# Side-chain replacements in a nanobody against ParE

The target was the plasmid stabilization system protein ParE from Bacteroidota.

Target sequence: MEVKVLWSDTALGQLEDIYSYYKEKASPTVARKIVKKLIEVSLILESNPMVGVLEPLLKGRVYGKEYRFLVEKNYKIIYCFNANIVEVMAVFDARQNPEKLKALTD

Starting nanobody, numbered sequentially along the chain: QVQLVESGGGLVQAGGSLRLSCAASGSISSIKAMGWYRQAPGKQRELVAAIDSDGDTDYGDFVKGRFTISRGNAKNTVYLQMNSLSVEDTAVYYCAAGHTLVSWELPNYWGQGTQVTVSS

Modelled complex:
């Protein structure tokens, strides 16, 4: 009974934005390290899919879904868990406008 | 749909060299990253080398300068030049590709693989 972790197209796009930002501001090496770490953090969900904190801004937005998050430095990694599948829905700098989270449920 | 076809694998003596090729076909205009993974029997698949559309490269730590990834003049072809091969390099080598600059970690497409066998 193994949990699989998948990344949504939205989350992949956000991860690419993070990569591009740090590639320009620092270097490709720094950018790759940051991206690798974010993916690595999400992999703990294979063993502990319920470890994330419930996301209050998304509560009640989609019936039967509970969004949770992990934090790595300034980044939130938003996911949901259903039927042994964790789907990473978003990754973004937690200092951003919280209203951006609501677009995930659209 | 993208198809990836590897070639160039085979049997080689330790200390020798091989050059792997991967040709992408299909809806290739959206590909932003291509690369190589390998998997030996009983081991986890691991990144060997990747190159993105900006020309930036990454390599697995075990490569230690022995392998070089490059793009060819052909439509979305990548090469892996493998030098100073050792028995530990024996594996199936897979071409991988994806739609994002981060696809080296999360590829969308995989080839069928090509066997590289290094004998002592």
């Amino acid at each position: 009974m193994e949990v699989k972790v998948l990344w949504s197209d939205t989350a992949l796009g956000q991860l690419e934005d993070i990569y591009s930002y740090y590639k320009e501001k620092a270097s490709p090496t720094v950018a790759r390290k940051i991206v690798k770490k974010l993916i690595e953090v999400s992999l703990i969900l294979e063993s502990n899919p319920m470890v994330g904190v419930l996301e209050p801004l998304l509560k009640g937005r989609v019936y039967g879904k509970e969004y949770r998050f992990l934090v790595e430095k300034n980044y939130k990694i938003i996911y949901c868990f259903n039927a042994n599948i964790v789907e990473v829905m978003a990754v973004f700098d937690a200092r951003q406008n919280p209203e951006k989270l609501k677009a995930l449920t659209d | 749909q993208v198809q990836l076809v590897e070639s160039g694998g085979g049997l080689v003596q330790a200390g020798g060299s091989l050059r792997l090729s991967c040709a992408a076909s299909g809806s290739i205009s959206s590909i932003k990253a291509m690369g190589w993974y390998r998997q030996a029997p009983g081991k986890q698949r691991e990144l060997v080398a990747a190159i993105d559309s900006d020309g930036d490269t990454d390599y697995g730590d075990f490569v230690k300068g022995r392998f070089t990834i490059s793009r060819g003049n052909a439509k979305n072809t990548v090469y892996l030049q493998m030098n100073s091969l050792s028995v530990e390099d024996t594996a199936v080598y897979y071409c991988a590709a994806g739609h994002t600059l981060v696809s080296w970690e999360l590829p969308n497409y995989w080839g069928q693989g090509t066997q590289v066998t290094v004998s002592s």

All structures here were computed, and every outcome was inferred from them rather than measured.

## I31L, D52L and N108K

The first mutant combined I31L, D52L and N108K, and its predicted affinity was higher than that of the starting nanobody. In CDR2, Asp52 had formed a hydrogen bond to target Tyr19 and a salt bridge with target Lys23. Leu52 gave these up to pack against Tyr19, whose aromatic ring is a reasonable partner for a nonpolar side chain.

Binder positions 31 in CDR1 and 108 in CDR3 had no lasting contact with ParE before or after. D52L was therefore the likeliest contributor, although it was not tested alone. This mutant became the parent sequence, the design on which further replacements were made.

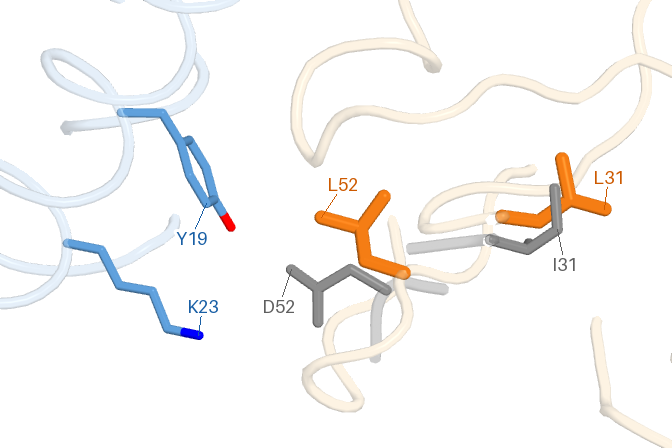
D52L and I31L are shown with target Tyr19 and Lys23, with old side chains in gray, new ones in orange and target residues in blue. Dashes in these pictures mark polar contacts in a single prediction; the text goes by what most predictions agree on, which may be fewer bonds.

## W104Y

The CDR3 replacement W104Y was predicted to be roughly neutral. Trp104 had rested against target Arg32 and Val35, while the smaller tyrosine kept only the Arg32 contact. Binder Asp56 also switched its salt bridge from target Lys23 to Arg32. The larger ring appeared dispensable, but with no clear gain the parent sequence was kept.

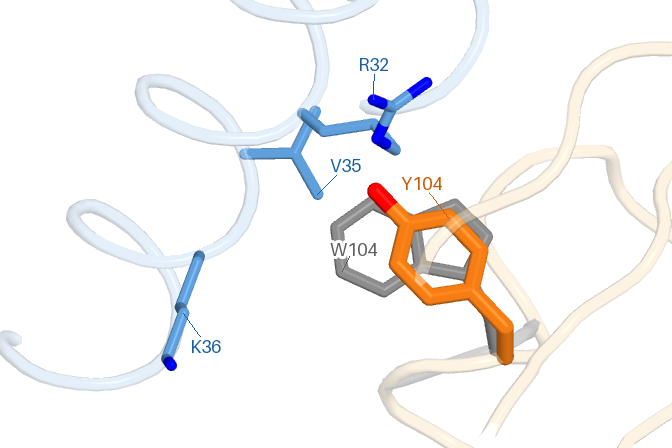
W104Y is shown with target Arg32, Val35 and Lys36.

## L101R, V102I and E105R

Together, L101R, V102I and E105R in CDR3 scored below the parent sequence. Arg101 kept leucine's contacts with target Glu16 and Tyr19, adding a salt bridge to Glu16 and a hydrogen bond to Ser20. Ile102 touched the same residues as valine had.

However, Arg101 lay near target Lys23 and Arg105 near target Lys36, and binder Lys32 lost its salt bridge with Glu16. Repulsion between positive charges may have outweighed the new bonds, though the extra bulk at 102 could also have contributed.

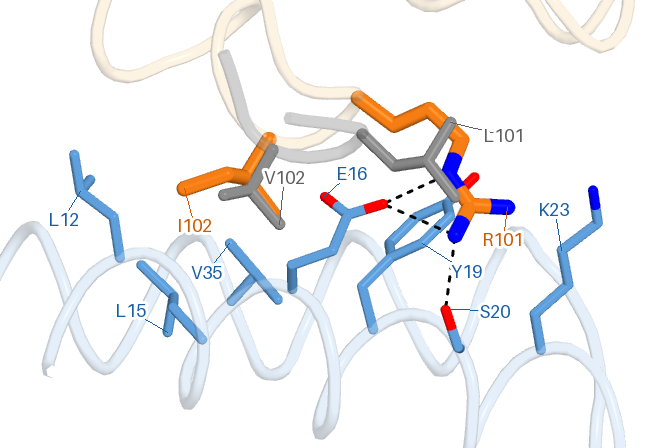
V102I and L101R are shown with target residues including Leu15, Glu16, Tyr19, Ser20 and Lys23.

## D54G, T57P and E105S

With D54G, T57P and E105S, predicted affinity was far lower, and the complex could not be modelled reliably. In the parent's CDR2, Asp54 had paired with target Lys23 and Thr57 had grazed Arg32, while Glu105 in CDR3 had lain against target Lys36 and Ile39. Glycine removes a charge, proline constrains the backbone and serine offers little packing surface. Any of these could have been responsible.

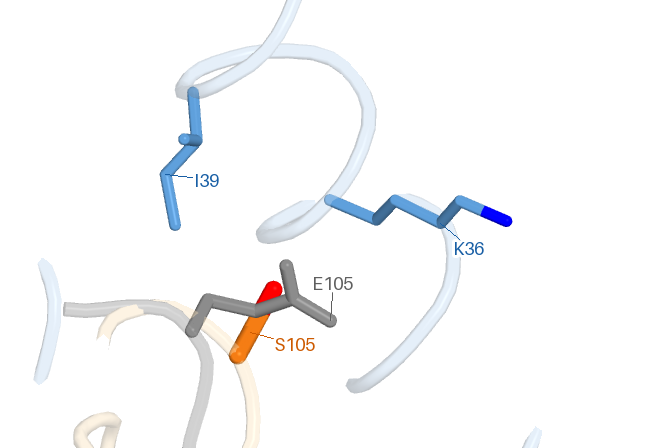
E105S is shown with target Lys36 and Ile39.

## E105D

Shortening a CDR3 side chain through E105D was expected to hurt binding. Aspartate still touched target Lys36 and Ile39, and binder Asp58 even gained a salt bridge with Lys36, so the contacts alone did not explain the decline. One possibility is that the shorter side chain offered Ile39 less hydrocarbon surface. The parent sequence kept Glu105.

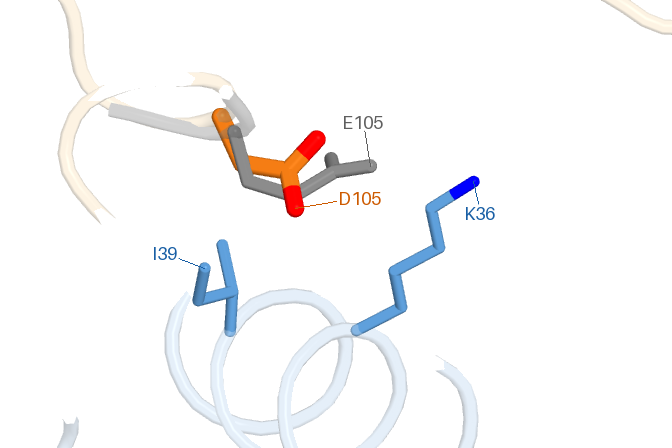
E105D is shown with target Lys36 and Ile39.

## L52F

The L52F mutant scored far below the parent sequence. Leu52 in CDR2 had sat against target Tyr19, but phenylalanine left no trustworthy placement of the nanobody. Although aromatic rings often pack well together, this site may have lacked room for a larger, more rigid side chain.

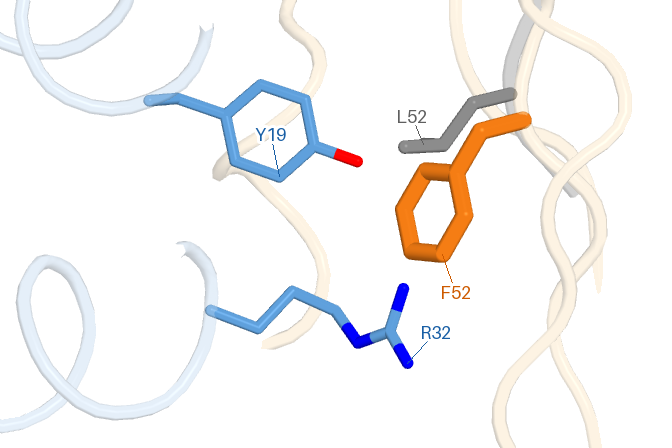
L52F is shown with target Tyr19 and Arg32.

## D58Q, V102M and W104Y

Combining D58Q, V102M and W104Y was predicted to be strongly deleterious, and the binding geometry became uncertain. Asp58 in CDR2 had formed a salt bridge with target Arg32, which neutral glutamine cannot do. Val102 in CDR3 had fitted among target Leu15, Tyr19 and Val35, where methionine may have been too long. Since W104Y alone had been about neutral, suspicion fell on the other replacements or on the combination.

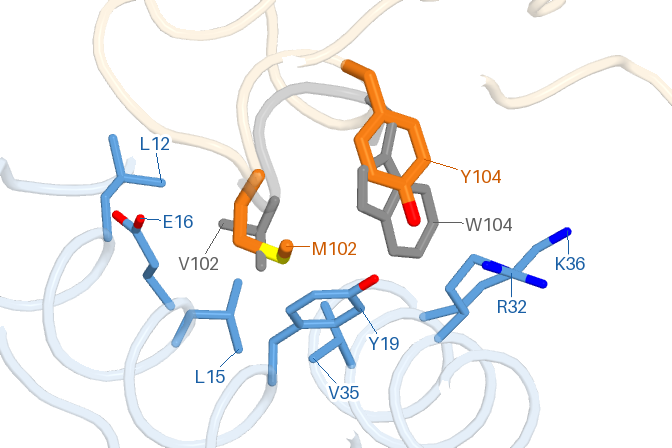
V102M and W104Y are shown with target residues including Leu15, Tyr19, Arg32 and Val35.

## L101E

L101E in CDR3 lowered predicted affinity. Glu101 retained the backbone hydrogen bond to target Glu16 and the packing against Tyr19. Where leucine had also packed against Glu16, however, glutamate placed a negative charge beside that acidic residue, a plausible source of repulsion. Binder Asp56 also exchanged target Lys23 for Arg32, a shift already seen in the neutral W104Y mutant. Leu101 was retained.

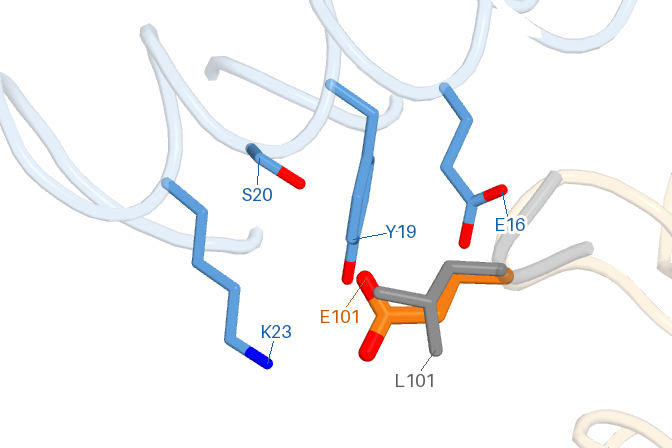
L101E is shown with target Glu16, Tyr19, Ser20 and Lys23.

## D54E, W104F and L106W

The mutant carrying D54E, W104F and L106W had much lower predicted affinity and yielded no dependable complex. In the parent's CDR3, Leu106 had nestled against target Trp7, Leu12 and Ile39, a hydrophobic patch that tryptophan may have overfilled. The mutant also lengthened the acid paired with target Lys23 and shrank the ring facing Arg32 and Val35, so the cause could not be isolated.

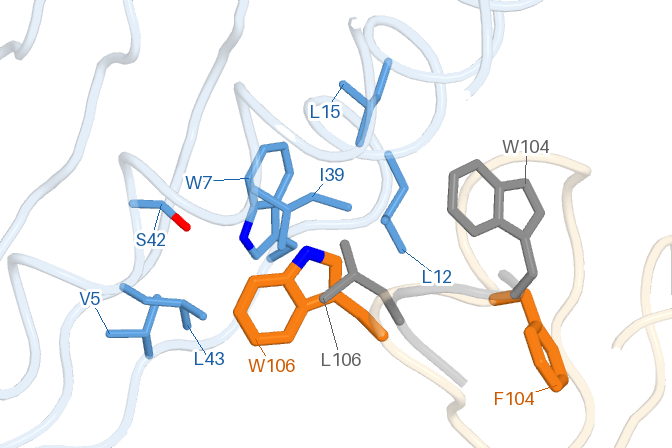
L106W and W104F are laid onto the parent's pose, with target residues including Trp7, Leu12, Leu15 and Ile39.

## V102I

On its own, V102I scored below the parent sequence. Isoleucine preserved this CDR3 position's packing with target Leu15, Tyr19 and Val35 and also reached Glu16. No lost contact accounted for the result, but valine may already have filled the available space. An added contact need not mean a better fit.

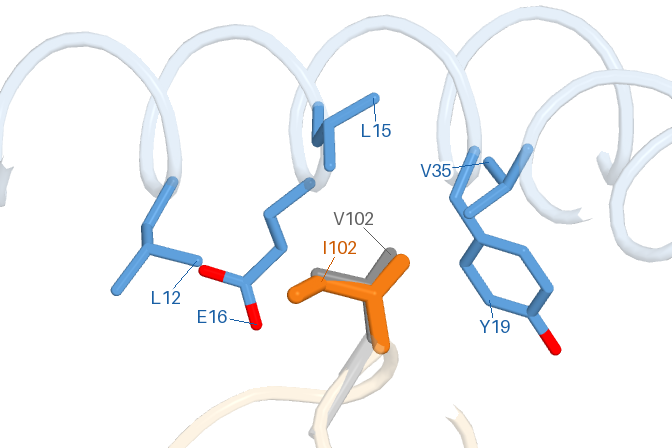
V102I is shown with target Leu12, Leu15, Glu16, Tyr19 and Val35.

## T100E, L101E and V102A

The adjacent CDR3 replacements T100E, L101E and V102A were expected to hurt binding severely, and the nanobody could not be placed with confidence. Thr100 and Leu101 had both leaned on target Glu16, so glutamates there probably crowded negative charges together. Alanine at 102 would also cover less of target Leu15, Tyr19 and Val35. The drop exceeded that for L101E alone, suggesting a further cost from one or both neighbors.

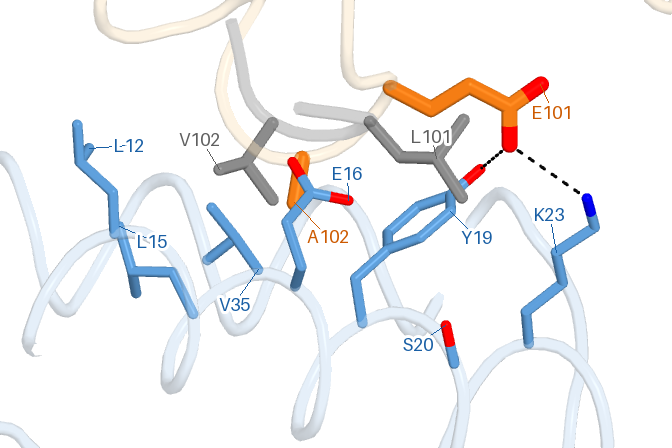
V102A and L101E are shown with target residues including Leu15, Glu16, Tyr19 and Val35.

## D54Y

Predicted affinity fell sharply with D54Y. Asp54 in CDR2 had formed a salt bridge with target Lys23, whereas tyrosine is uncharged and much bulkier. Without a reliable model of the mutant complex, loss of charge could not be separated from crowding or a change in loop shape. The parent sequence kept its aspartate.

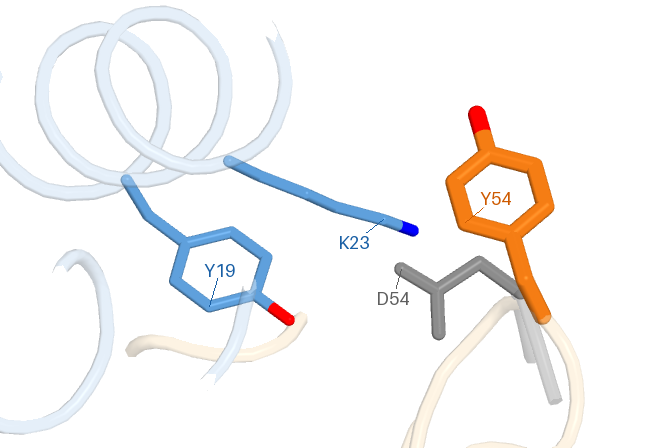
D54Y is laid onto the parent's pose, with target Tyr19 and Lys23.

## I28T, S30R and W104Y

The combination of I28T, S30R and W104Y was predicted to be beneficial and became the new parent sequence. Positions 28 and 30 in CDR1 made no persistent target contact before or after. Tyr104 only brushed target Arg32 and Lys36, where tryptophan had packed against Arg32 and Val35.

The gains appeared in CDR2. Binder Asp54 added a hydrogen bond to target Tyr19, Asp58 added a salt bridge with target Lys36, and Asp56 traded target Lys23 for Arg32. Because W104Y alone had been about neutral, the CDR1 replacements may have acted indirectly, perhaps together with Tyr104, to adjust how the loops sat.

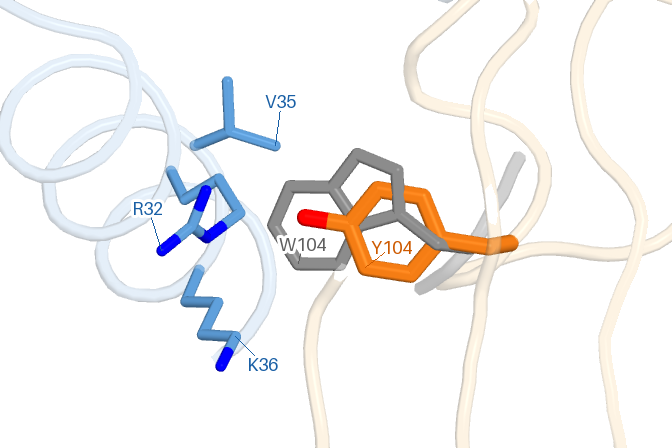
W104Y is shown with target Arg32, Val35 and Lys36.

## E105L

The E105L mutant scored above the parent sequence and took its place. Like glutamate, leucine at this CDR3 position lay against target Lys36 and Ile39. A nearby lysine might seem to call for an acid, but Glu105 had packed there without forming a salt bridge. Leucine probably better matched Ile39 and the hydrocarbon stem of Lys36, whose charge was already paired with binder Asp58. This reading also fitted the decline with aspartate and with the combinations containing arginine or serine.

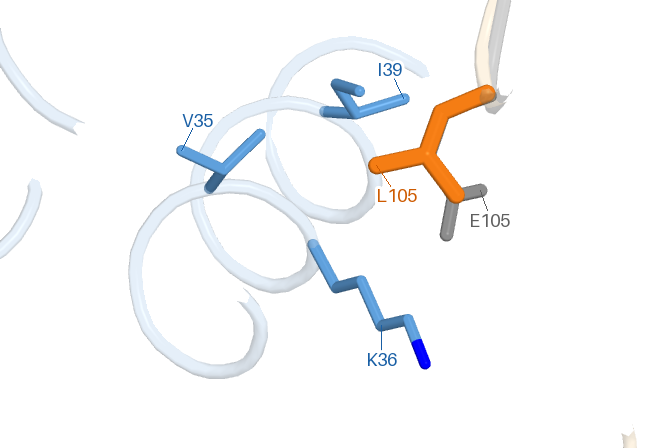
E105L is shown with target Val35, Lys36 and Ile39.

## D56Y, L101N and Y104E

Introducing D56Y, L101N and Y104E gave far lower predicted affinity. Some new CDR3 contacts looked attractive: Asn101 added a hydrogen bond to target Glu16, and Glu104 formed a salt bridge with target Arg32.

In CDR2, however, Tyr56 packed against target Pro28 and Arg32 in place of aspartate's hydrogen bond to Tyr19 and salt bridge with Arg32. Binder Leu52 and Asp54 also lost their contacts with Tyr19, and Thr57 lost its backbone hydrogen bond to Arg32. These losses probably outweighed the gains, though no single replacement could be blamed.

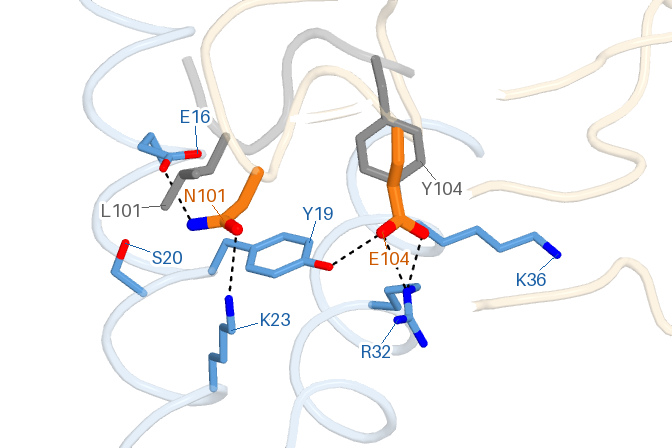
L101N and Y104E are shown with target residues including Glu16, Tyr19, Arg32 and Lys36.

## Y104R

Y104R was predicted to be highly deleterious, leaving no credible bound arrangement. Tyr104 in CDR3 had only lightly touched target Arg32 and Lys36, but arginine would bring a positive charge toward both. Repulsion was a plausible cause, suggesting that even a position with little direct contact can be sensitive to charge. Tyr104 stayed.

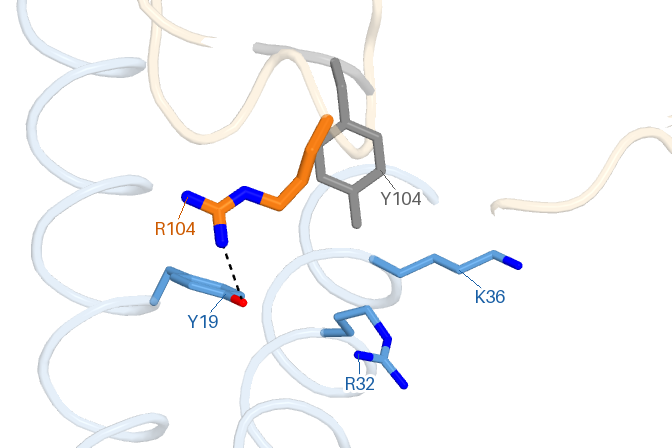
Y104R is shown with target Tyr19, Arg32 and Lys36.

## The design with I28T, S30R, I31L, D52L, W104Y, E105L and N108K

The best design overall was the parent sequence established by E105L. It scored far above the starting nanobody, and its interface was predicted with confidence.

Final sequence: QVQLVESGGGLVQAGGSLRLSCAASGSTSRLKAMGWYRQAPGKQRELVAAILSDGDTDYGDFVKGRFTISRGNAKNTVYLQMNSLSVEDTAVYYCAAGHTLVSYLLPKYWGQGTQVTVSS

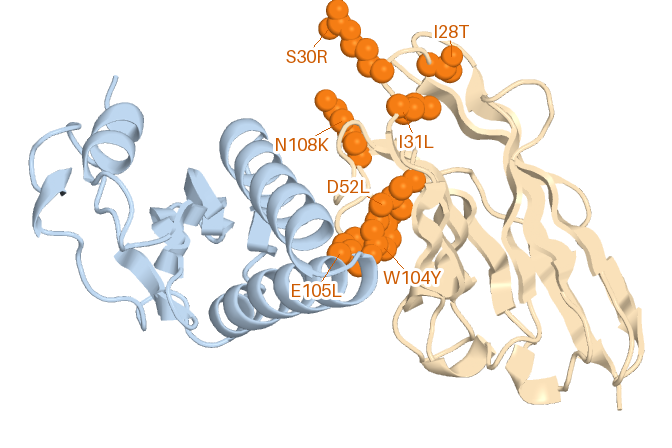
The final complex is shown with ParE in pale blue, the nanobody in pale orange and side chains that differ from the start as orange spheres.

## What the predictions favored against ParE

In CDR3, the predictions favored moderately sized nonpolar side chains against the target helices. Binder Leu101 lay on target Glu16 and Tyr19, Val102 among Leu15, Glu16, Tyr19 and Val35, Leu105 on Lys36 and Ile39, and Leu106 on Trp7, Leu12 and Ile39. Target Glu16 was also held by binder Lys32, Thr100 and the backbone hydrogen bond from Leu101. Position 104 accepted tryptophan or tyrosine.

In CDR2, they favored Leu52 against target Tyr19, with aspartates at 54, 56 and 58 facing the target's basic Lys23, Arg32 and Lys36. Binder Thr57 supplied a backbone hydrogen bond to Arg32.

Single replacements argued against phenylalanine at 52, tyrosine at 54, extra bulk at 102, an acid at 101 or 105, and arginine at 104. The case for preserving positions 56, 57, 58, 100 and 106 was less direct, because they were changed only in combinations. Overall, the predictions favored keeping the CDR2 acids, filling nonpolar patches without overfilling them, and keeping like charges apart.